# Side-chain swaps in a minibinder against Xenopus baculoviral IAP repeat-containing protein 5.1-A

The target is baculoviral IAP repeat-containing protein 5.1-A from Xenopus laevis.

Target sequence: MYSAKNRFVQAVQRLQDFKNMYDYDARLATFADWPFTENCKCTPESMAKAGFVHCPTENEPDVACCFFCLKELEGWEPDDDPWTEHSKRSANCGFLSLTKCVNDLTMEGFLRLEGDRIKSFYRKFSTVVLQYVEEEMTAATKRLLEYFSNQHHCSIDLDH

Starting binder sequence: NPRIVMLEEELDYLTVKMIALAFRLHDLVSAGEFEEAARVYMELRRTLKEYRRTERELKEAKQ

A model of the two together, with the target as the first chain:
Amino acid sequence: MYSAKNRFVQAVQRLQDFKNMYDYDARLATFADWPFTENCKCTPESMAKAGFVHCPTENEPDVACCFFCLKELEGWEPDDDPWTEHSKRSANCGFLSLTKCVNDLTMEGFLRLEGDRIKSFYRKFSTVVLQYVEEEMTAATKRLLEYFSNQHHCSIDLDH
Amino acid sequence: NPRIVMLEEELDYLTVKMIALAFRLHDLVSAGEFEEAARVYMELRRTLKEYRRTERELKEAKQ
Repeated sequence: MYSAKNRFVQAVQRLQDFKNMYDYDARLATFADWPFTENCKCTPESMAKAGFVHCPTENEPDVACCFFCLKELEGWEPDDDPWTEHSKRSANCGFLSLTKCVNDLTMEGFLRLEGDRIKSFYRKFSTVVLQYVEEEMTAATKRLLEYFSNQHHCSIDLDH
Repeated sequence: NPRIVMLEEELDYLTVKMIALAFRLHDLVSAGEFEEAARVYMELRRTLKEYRRTERELKEAKQ
């Protein structure tokens, strides 16, 4: 359906868009169409405080994704506490582990944090990366075999 | 577990390396630089093999 290159590019776009989601107000703005606003613990404000952004699909209006560790949660109930649910499901999330506001970090502290966010992306999307790599190698094999077969001698074994 | 952390860090490194090699391979083939493209292809193939071995080791370490 989609090529692995397109899926990889879309995943990278999300990673880039989520860089702006260190800002609480940016996360809060994503919850404009969130279904839980009254008589609930999982309000837009508490979702945003817990690091979530709203990521609805046409069939699932309550999908939320952590901008940092990329954990997706759905099937929310009014009594769910977003921080508690996040920490139960992603105990090692670097955003939840912060003891300071992001704005209070040193430059070194922030770069380490951003590095951890980028690692979460690579670990979550490793299958997409492998598919992309394999597609590039397959395309290259065709061109390389054509070139080297025309040389009558191949000094490089592509089949090993 | 220190071994699990080491293996996860190795996979991170290999992932970044594979992406860089794949981009370079694409560019070299597109430019018709087939001798260098073949060398990059072999490095990418070796890197992918190392990734798969490290991935197996990580799975075993977790079970």

All structures and binding outcomes described here are computational predictions, and none has been measured.

## Arg45Asp

The Arg45Asp mutant ranks about level with the starting design, which serves as the reference. Arg45, on the binder's second helix, lies against target Met137 and His160 and hydrogen-bonds to the backbone of Leu158 and His160 in a target loop. The shorter aspartate keeps only the Met137 contact, so the loop bonds appear dispensable. The reference stays unchanged.

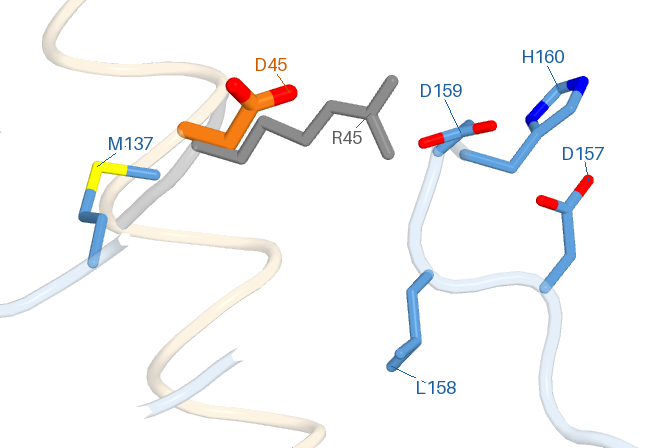
Arg45Asp beside target Met137 and residues Asp157 to His160, with the old side chain in gray, the new one in orange and the target's residues in blue. Here and below, any dashes link polar atoms that lie close in one sampled model; only those that persist from model to model count as bonds in the text.

## Arg45Glu

Arg45Glu also leaves predicted binding essentially unchanged. Glutamate reaches one carbon farther than aspartate, yet it too touches target Met137 and loses the loop. With two charge reversals tolerated, a positive charge seems unnecessary here. Neither offers a gain, so the binder keeps Arg45.

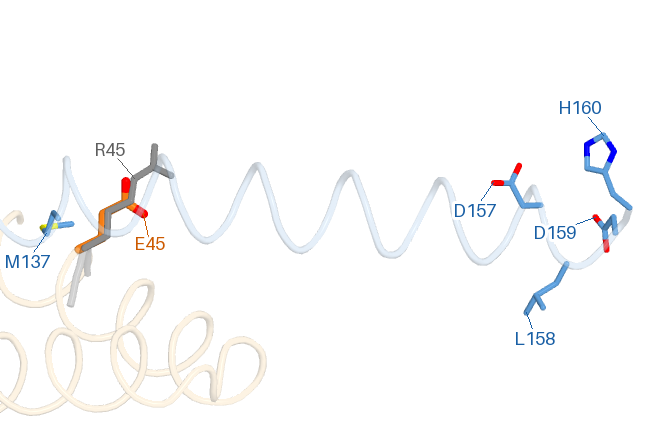
Arg45Glu with target Met137 and residues Asp157 to His160.

## Phe34Leu

The calculation is indifferent to Phe34Leu. Phe34, on the binder's second helix, rests against Arg143, Leu144 and Tyr147 of the target helix. Leucine meets the same residues, which suggests that a nonpolar side chain can cover this patch without an aromatic ring. The swap is not adopted.

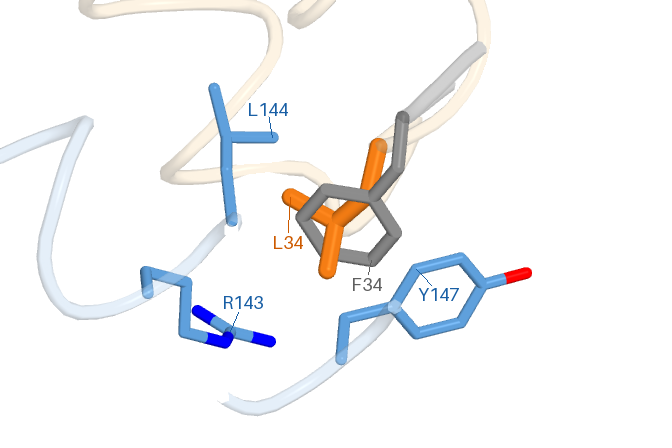
Phe34Leu with target Arg143, Leu144 and Tyr147.

## Ala37Arg

Ala37Arg is predicted to weaken binding greatly. The small alanine on the binder's second helix only grazes target Leu144, whereas arginine brings a positive charge close to target Arg143. Nearby, binder Phe34 loses its contact with Arg143, and binder Glu35 and Ala38 lose target Phe148.

Charge repulsion and added bulk probably unsettle this end of the interface. New contacts from binder Met18 to target Val133 and from binder His26 to target Lys5 do not compensate, and Ala37 is retained.

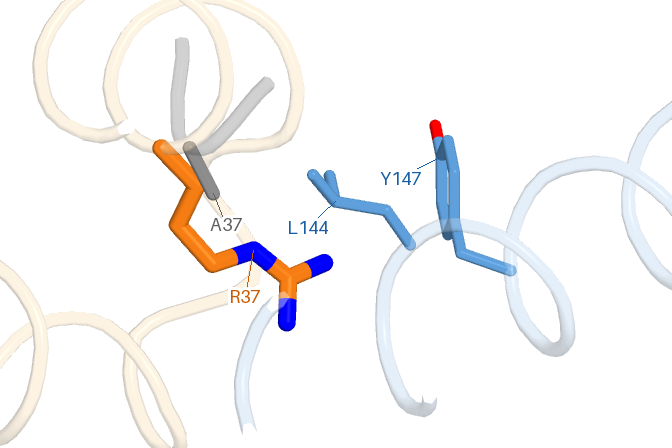
Ala37Arg with target Leu144 and Tyr147.

## Phe34Trp

With Phe34Trp, the ranking hardly moves. The larger ring still lies against target Arg143 and Tyr147 but no longer engages Leu144. The patch seems to accommodate extra bulk without rewarding it, and the reference keeps its phenylalanine.

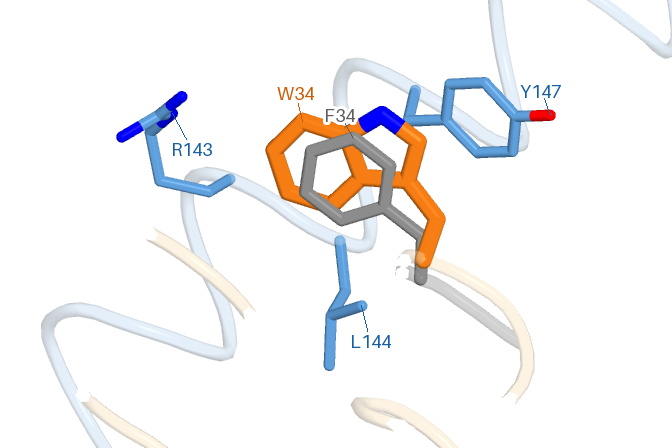
Phe34Trp with target Arg143, Leu144 and Tyr147.

## Leu48Ile

Leu48Ile is computed to be neutral. Leu48, on the binder's second helix, makes only glancing contact with target Leu130, Glu134 and Met137. Isoleucine, which branches closer to the backbone, settles against target Val133. Binder Ala22 also gains Val133, and binder Glu8 reaches target Arg123. Added contacts evidently do not guarantee a better ranking, and the swap is set aside.

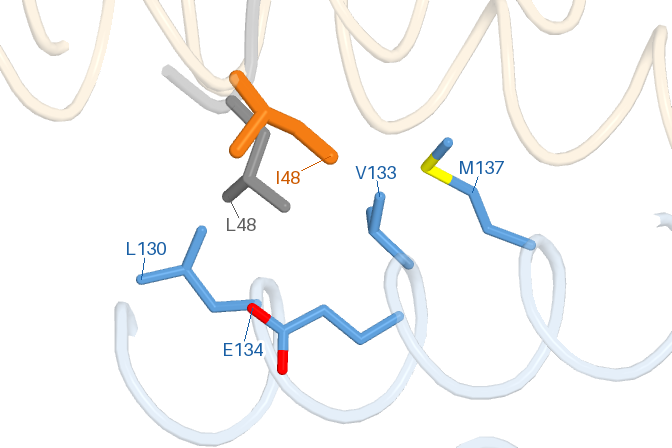
Leu48Ile with target Leu130, Val133, Glu134 and Met137.

## Thr15Asp + Phe34Asn

The double mutant Thr15Asp + Phe34Asn ranks lower than the reference. Thr15, on the binder's first helix, fits against target Tyr122 and Val129, while aspartate merely brushes these residues and Ser126. Asparagine at binder position 34 keeps target Leu144 and Tyr147 but loses Arg143. Binder Arg45 also loses its hydrogen bond to the target His160 backbone.

Both swaps put more polar groups against largely nonpolar surfaces, where shedding water may cost more than the contacts repay. Their separate effects cannot be distinguished, and neither is kept.

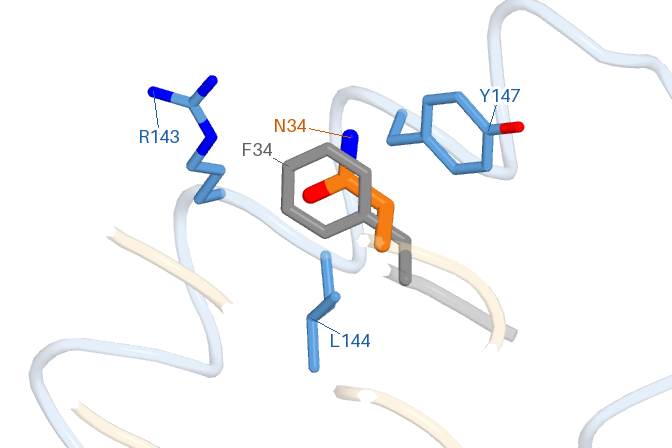
The Phe34Asn swap of the double mutant, with target Arg143, Leu144 and Tyr147.

## His26Gly

Predicted binding is stronger with His26Gly. His26, on the binder's first helix, leans against target Glu136 and hydrogen-bonds to it. Glycine leaves that residue almost untouched, while the backbone of binder Phe23 gains a hydrogen bond to target Tyr132.

Removing the side chain may let the helix sit more comfortably against the target, outweighing the lost bond and glycine's low helix propensity. This mutant becomes the reference.

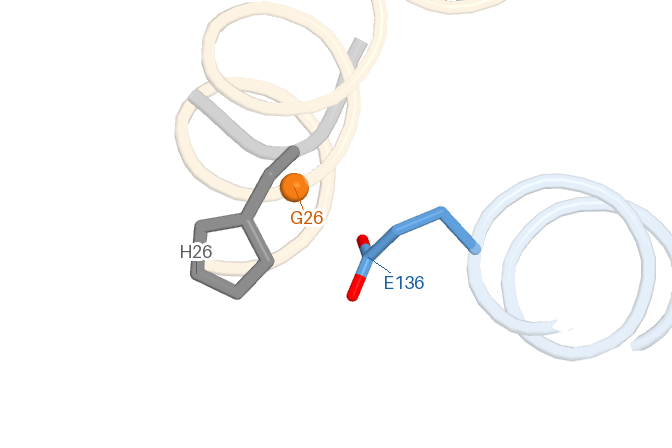
His26Gly with target Glu136.

## Glu35Arg

Glu35Arg ranks about the same as the new reference. Here Glu35, on the binder's second helix, contacts target Phe148. Arginine only skims target Tyr147 and Gln151, while binder Ala38 gains a contact with target Leu144. Tolerance of the opposite charge suggests that the glutamate contributes little. The swap is not carried forward.

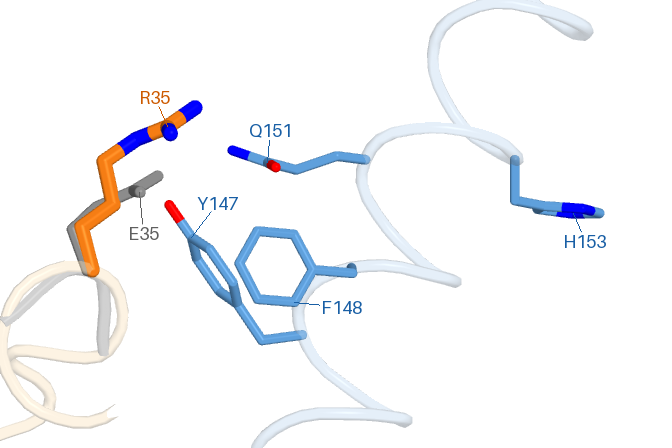
Glu35Arg with target Tyr147, Phe148, Gln151 and His153.

## Phe34Trp with Gly26 in place

On the reference carrying Gly26, Phe34Trp is neither favored nor disfavored. This time tryptophan preserves the phenylalanine's contacts with target Arg143, Leu144 and Tyr147. The outcome is alike with or without Leu144, so that contact does not seem to be what limits the larger ring. Phe34 stays.

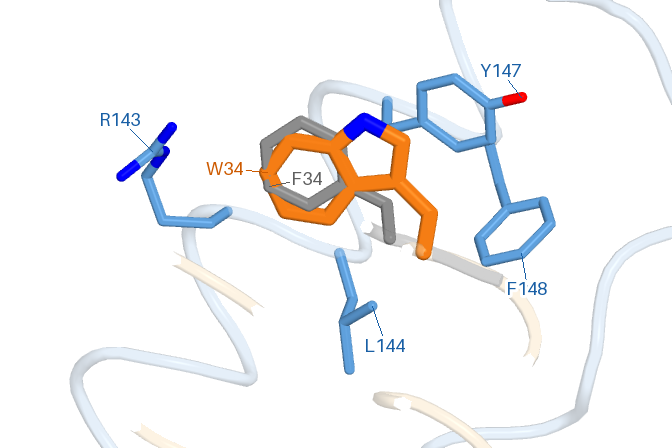
Phe34Trp with target Arg143, Leu144, Tyr147 and Phe148.

## Met18Leu

Met18Leu makes no appreciable difference to predicted binding. Methionine, on the binder's first helix, touches target Leu130. Leucine instead meets Val133, about one turn along the target helix. One hydrophobic contact replaces another, plausibly an even trade, and the reference retains Met18.

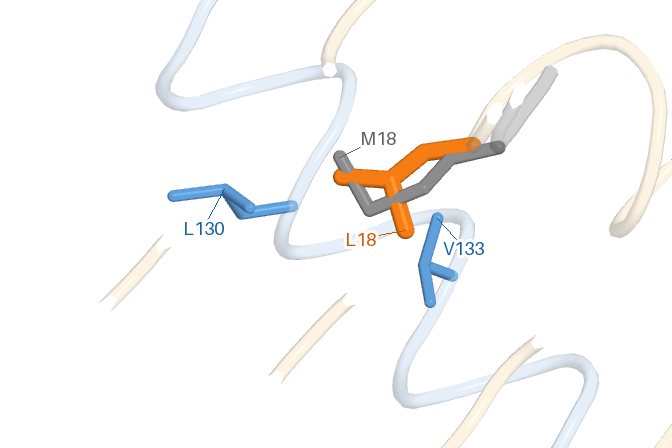
Met18Leu with target Leu130 and Val133.

## Phe34Leu with Gly26 in place

Combined with Gly26, Phe34Leu again ranks alongside the reference. Leucine reproduces the ring's contacts with target Arg143, Leu144 and Tyr147, as it does in the starting design. The swap at binder position 26 has apparently not altered what this patch accepts, and the reference is unchanged.

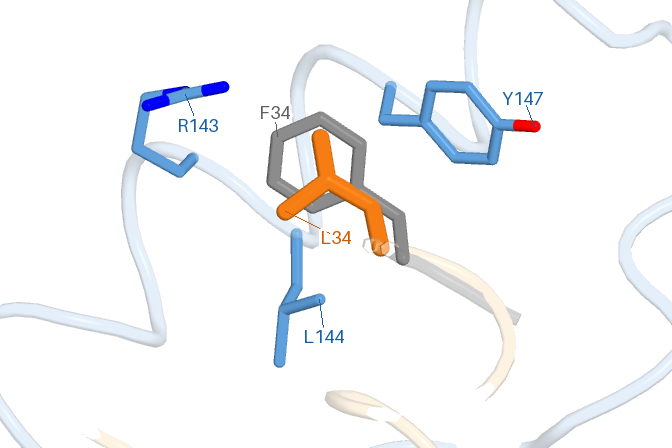
Phe34Leu with target Arg143, Leu144 and Tyr147.

## Phe34Met

The calculation treats Phe34Met as roughly equivalent to the reference. The flexible methionine covers target Arg143, Leu144 and Tyr147 just as phenylalanine does. Aromatic, branched and unbranched side chains all serve here, suggesting that hydrophobic coverage matters more than exact shape. Phe34 is kept.

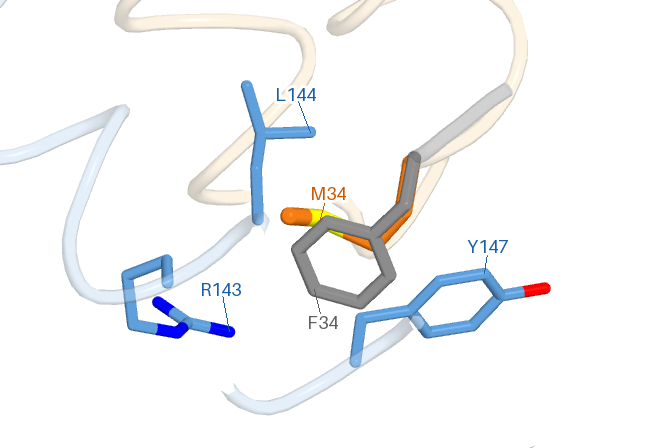
Phe34Met with target Arg143, Leu144 and Tyr147.

## Val29Glu

Val29Glu is disfavored by the calculation. Val29, near the end of the binder's first helix, nestles against target Ala140 and Arg143. Glutamate keeps Ala140 and forms a salt bridge with Arg143, but binder Leu25 loses target Met137 and binder Phe34 loses Arg143.

A salt bridge near solvent is often worth little, and this one probably fails to repay the disturbed nonpolar packing. Valine remains.

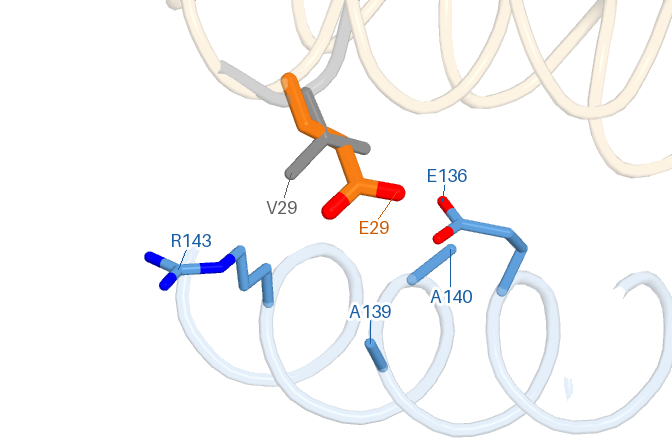
Val29Glu with target Glu136, Ala139, Ala140 and Arg143.

## Val16Gly

The Val16Gly mutant ranks higher than the reference. Val16, on the binder's first helix, rests against target Tyr122, which glycine scarcely reaches. The hydrogen bond from the binder Phe23 backbone to target Tyr132 disappears too.

These losses do not explain the improvement, although relief of crowding near Tyr122 is possible. They also caution against giving that backbone bond the credit for His26Gly. The reference now carries both Gly16 and Gly26.

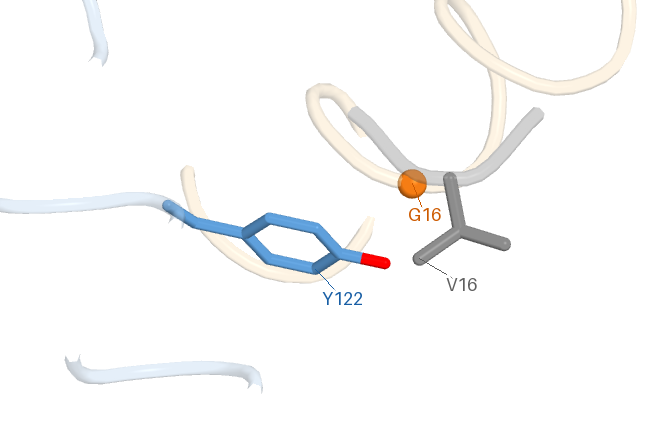
Val16Gly with target Tyr122.

## Phe23Asp + Glu35Ile

Together, Phe23Asp + Glu35Ile are predicted to strengthen binding. Phe23, on the binder's first helix, lies against target Phe8 and Tyr132, and aspartate exchanges this aromatic packing for a hydrogen bond to Tyr132. In the current reference, binder Glu35 touches target Tyr147 and Phe148 and hydrogen-bonds to Tyr147, whereas isoleucine has only slight contact with either. Binder Ala22 gains target Val133, and binder Arg45 gains a hydrogen bond to the target Asp159 backbone.

A tyrosine hydroxyl is a good partner for a carboxylate, and the smaller residue may let the neighboring Ala22 settle in. Neither swap is tested alone, however, so the gain belongs to the pair. Both enter the reference.

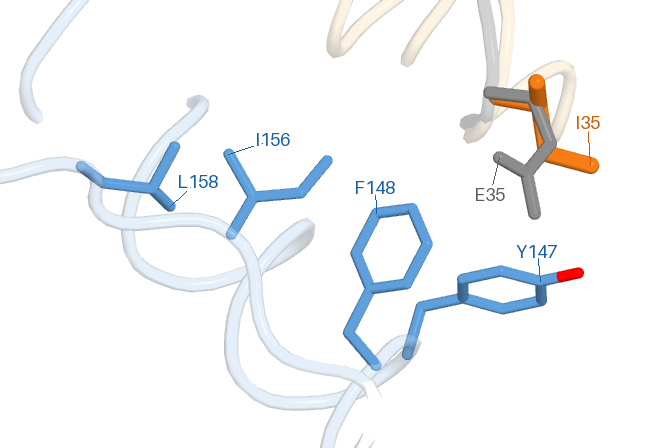
The Glu35Ile swap of the double mutant, with target Tyr147, Phe148, Ile156 and Leu158.

## Ile19Val

Ile19Val is computed to be unfavorable. Ile19, on the binder's first helix, sits among target Phe8, Tyr122 and Val129. Valine, one carbon smaller, keeps the aromatic partners but loses Val129, and binder Thr15 loses Val129 as well. The isoleucine's extra reach appears necessary to fill this hydrophobic site, so it is retained.

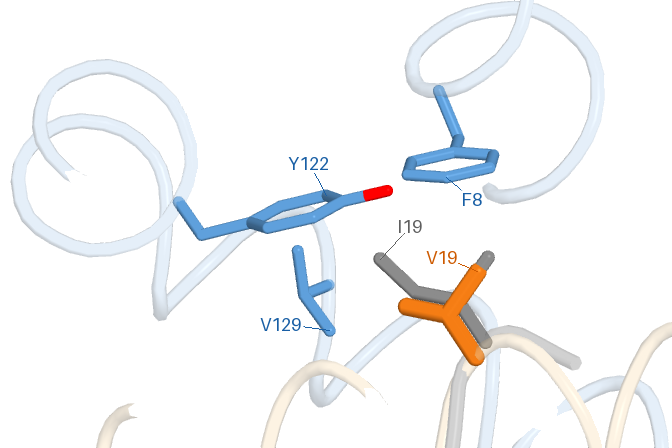
Ile19Val with target Phe8, Tyr122 and Val129.

## The final design

The best design carries Val16Gly + Phe23Asp + His26Gly + Glu35Ile. It ranks far higher than the starting design, and its interface is predicted with confidence.

Final binder sequence: NPRIVMLEEELDYLTGKMIALADRLGDLVSAGEFIEAARVYMELRRTLKEYRRTERELKEAKQ

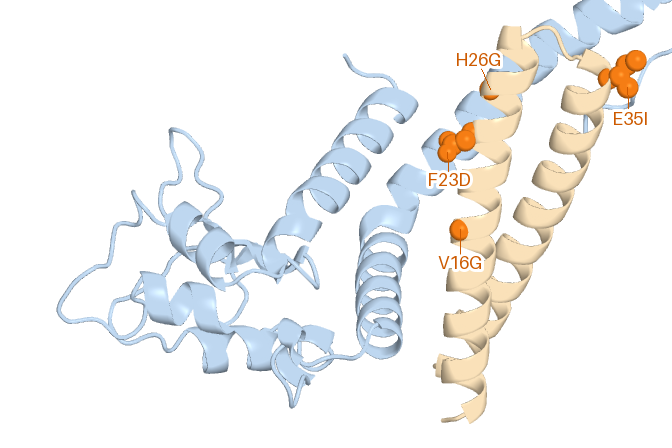
The final complex, with the target in pale blue, the binder in pale orange and the side chains that differ from the start as orange spheres.

## What this target wants from a binder

The predictions favor two helices that cover a long, largely hydrophobic stripe on the target. At one end, binder Ile19 fills the site formed by target Phe8, Tyr122 and Val129, with binder Thr15 alongside. At the other, nonpolar Val29 and a sizable hydrophobic residue at binder position 34 cover target Ala140, Arg143, Leu144 and Tyr147. Phenylalanine, leucine, methionine and tryptophan are all accepted at 34, and either methionine or leucine serves at 18.

Binder Ala22, Leu25, Tyr41 and Leu44 occupy the middle, around target Val133 and Met137, while binder Ala38 meets target Phe148 and binder Tyr51 meets target Leu130. Binder Asp12 and Arg52 form salt bridges with target Arg123 and Glu134, respectively, and binder Tyr41 hydrogen-bonds to target Thr141. These positions persist in the modelled interface, but no mutant tests them.

The calculation prefers glycine to the original side chains at binder positions 16 and 26, and it favors Asp23 together with Ile35. Charge seems to matter little at 35 and 45.

The swaps to avoid, according to the predictions, are above all arginine at binder position 37 beside target Arg143, followed by glutamate at 29, valine at 19, and Asp15 combined with Asn34. On this surface, preserving nonpolar fit appears more valuable than adding a salt bridge or keeping every hydrogen bond.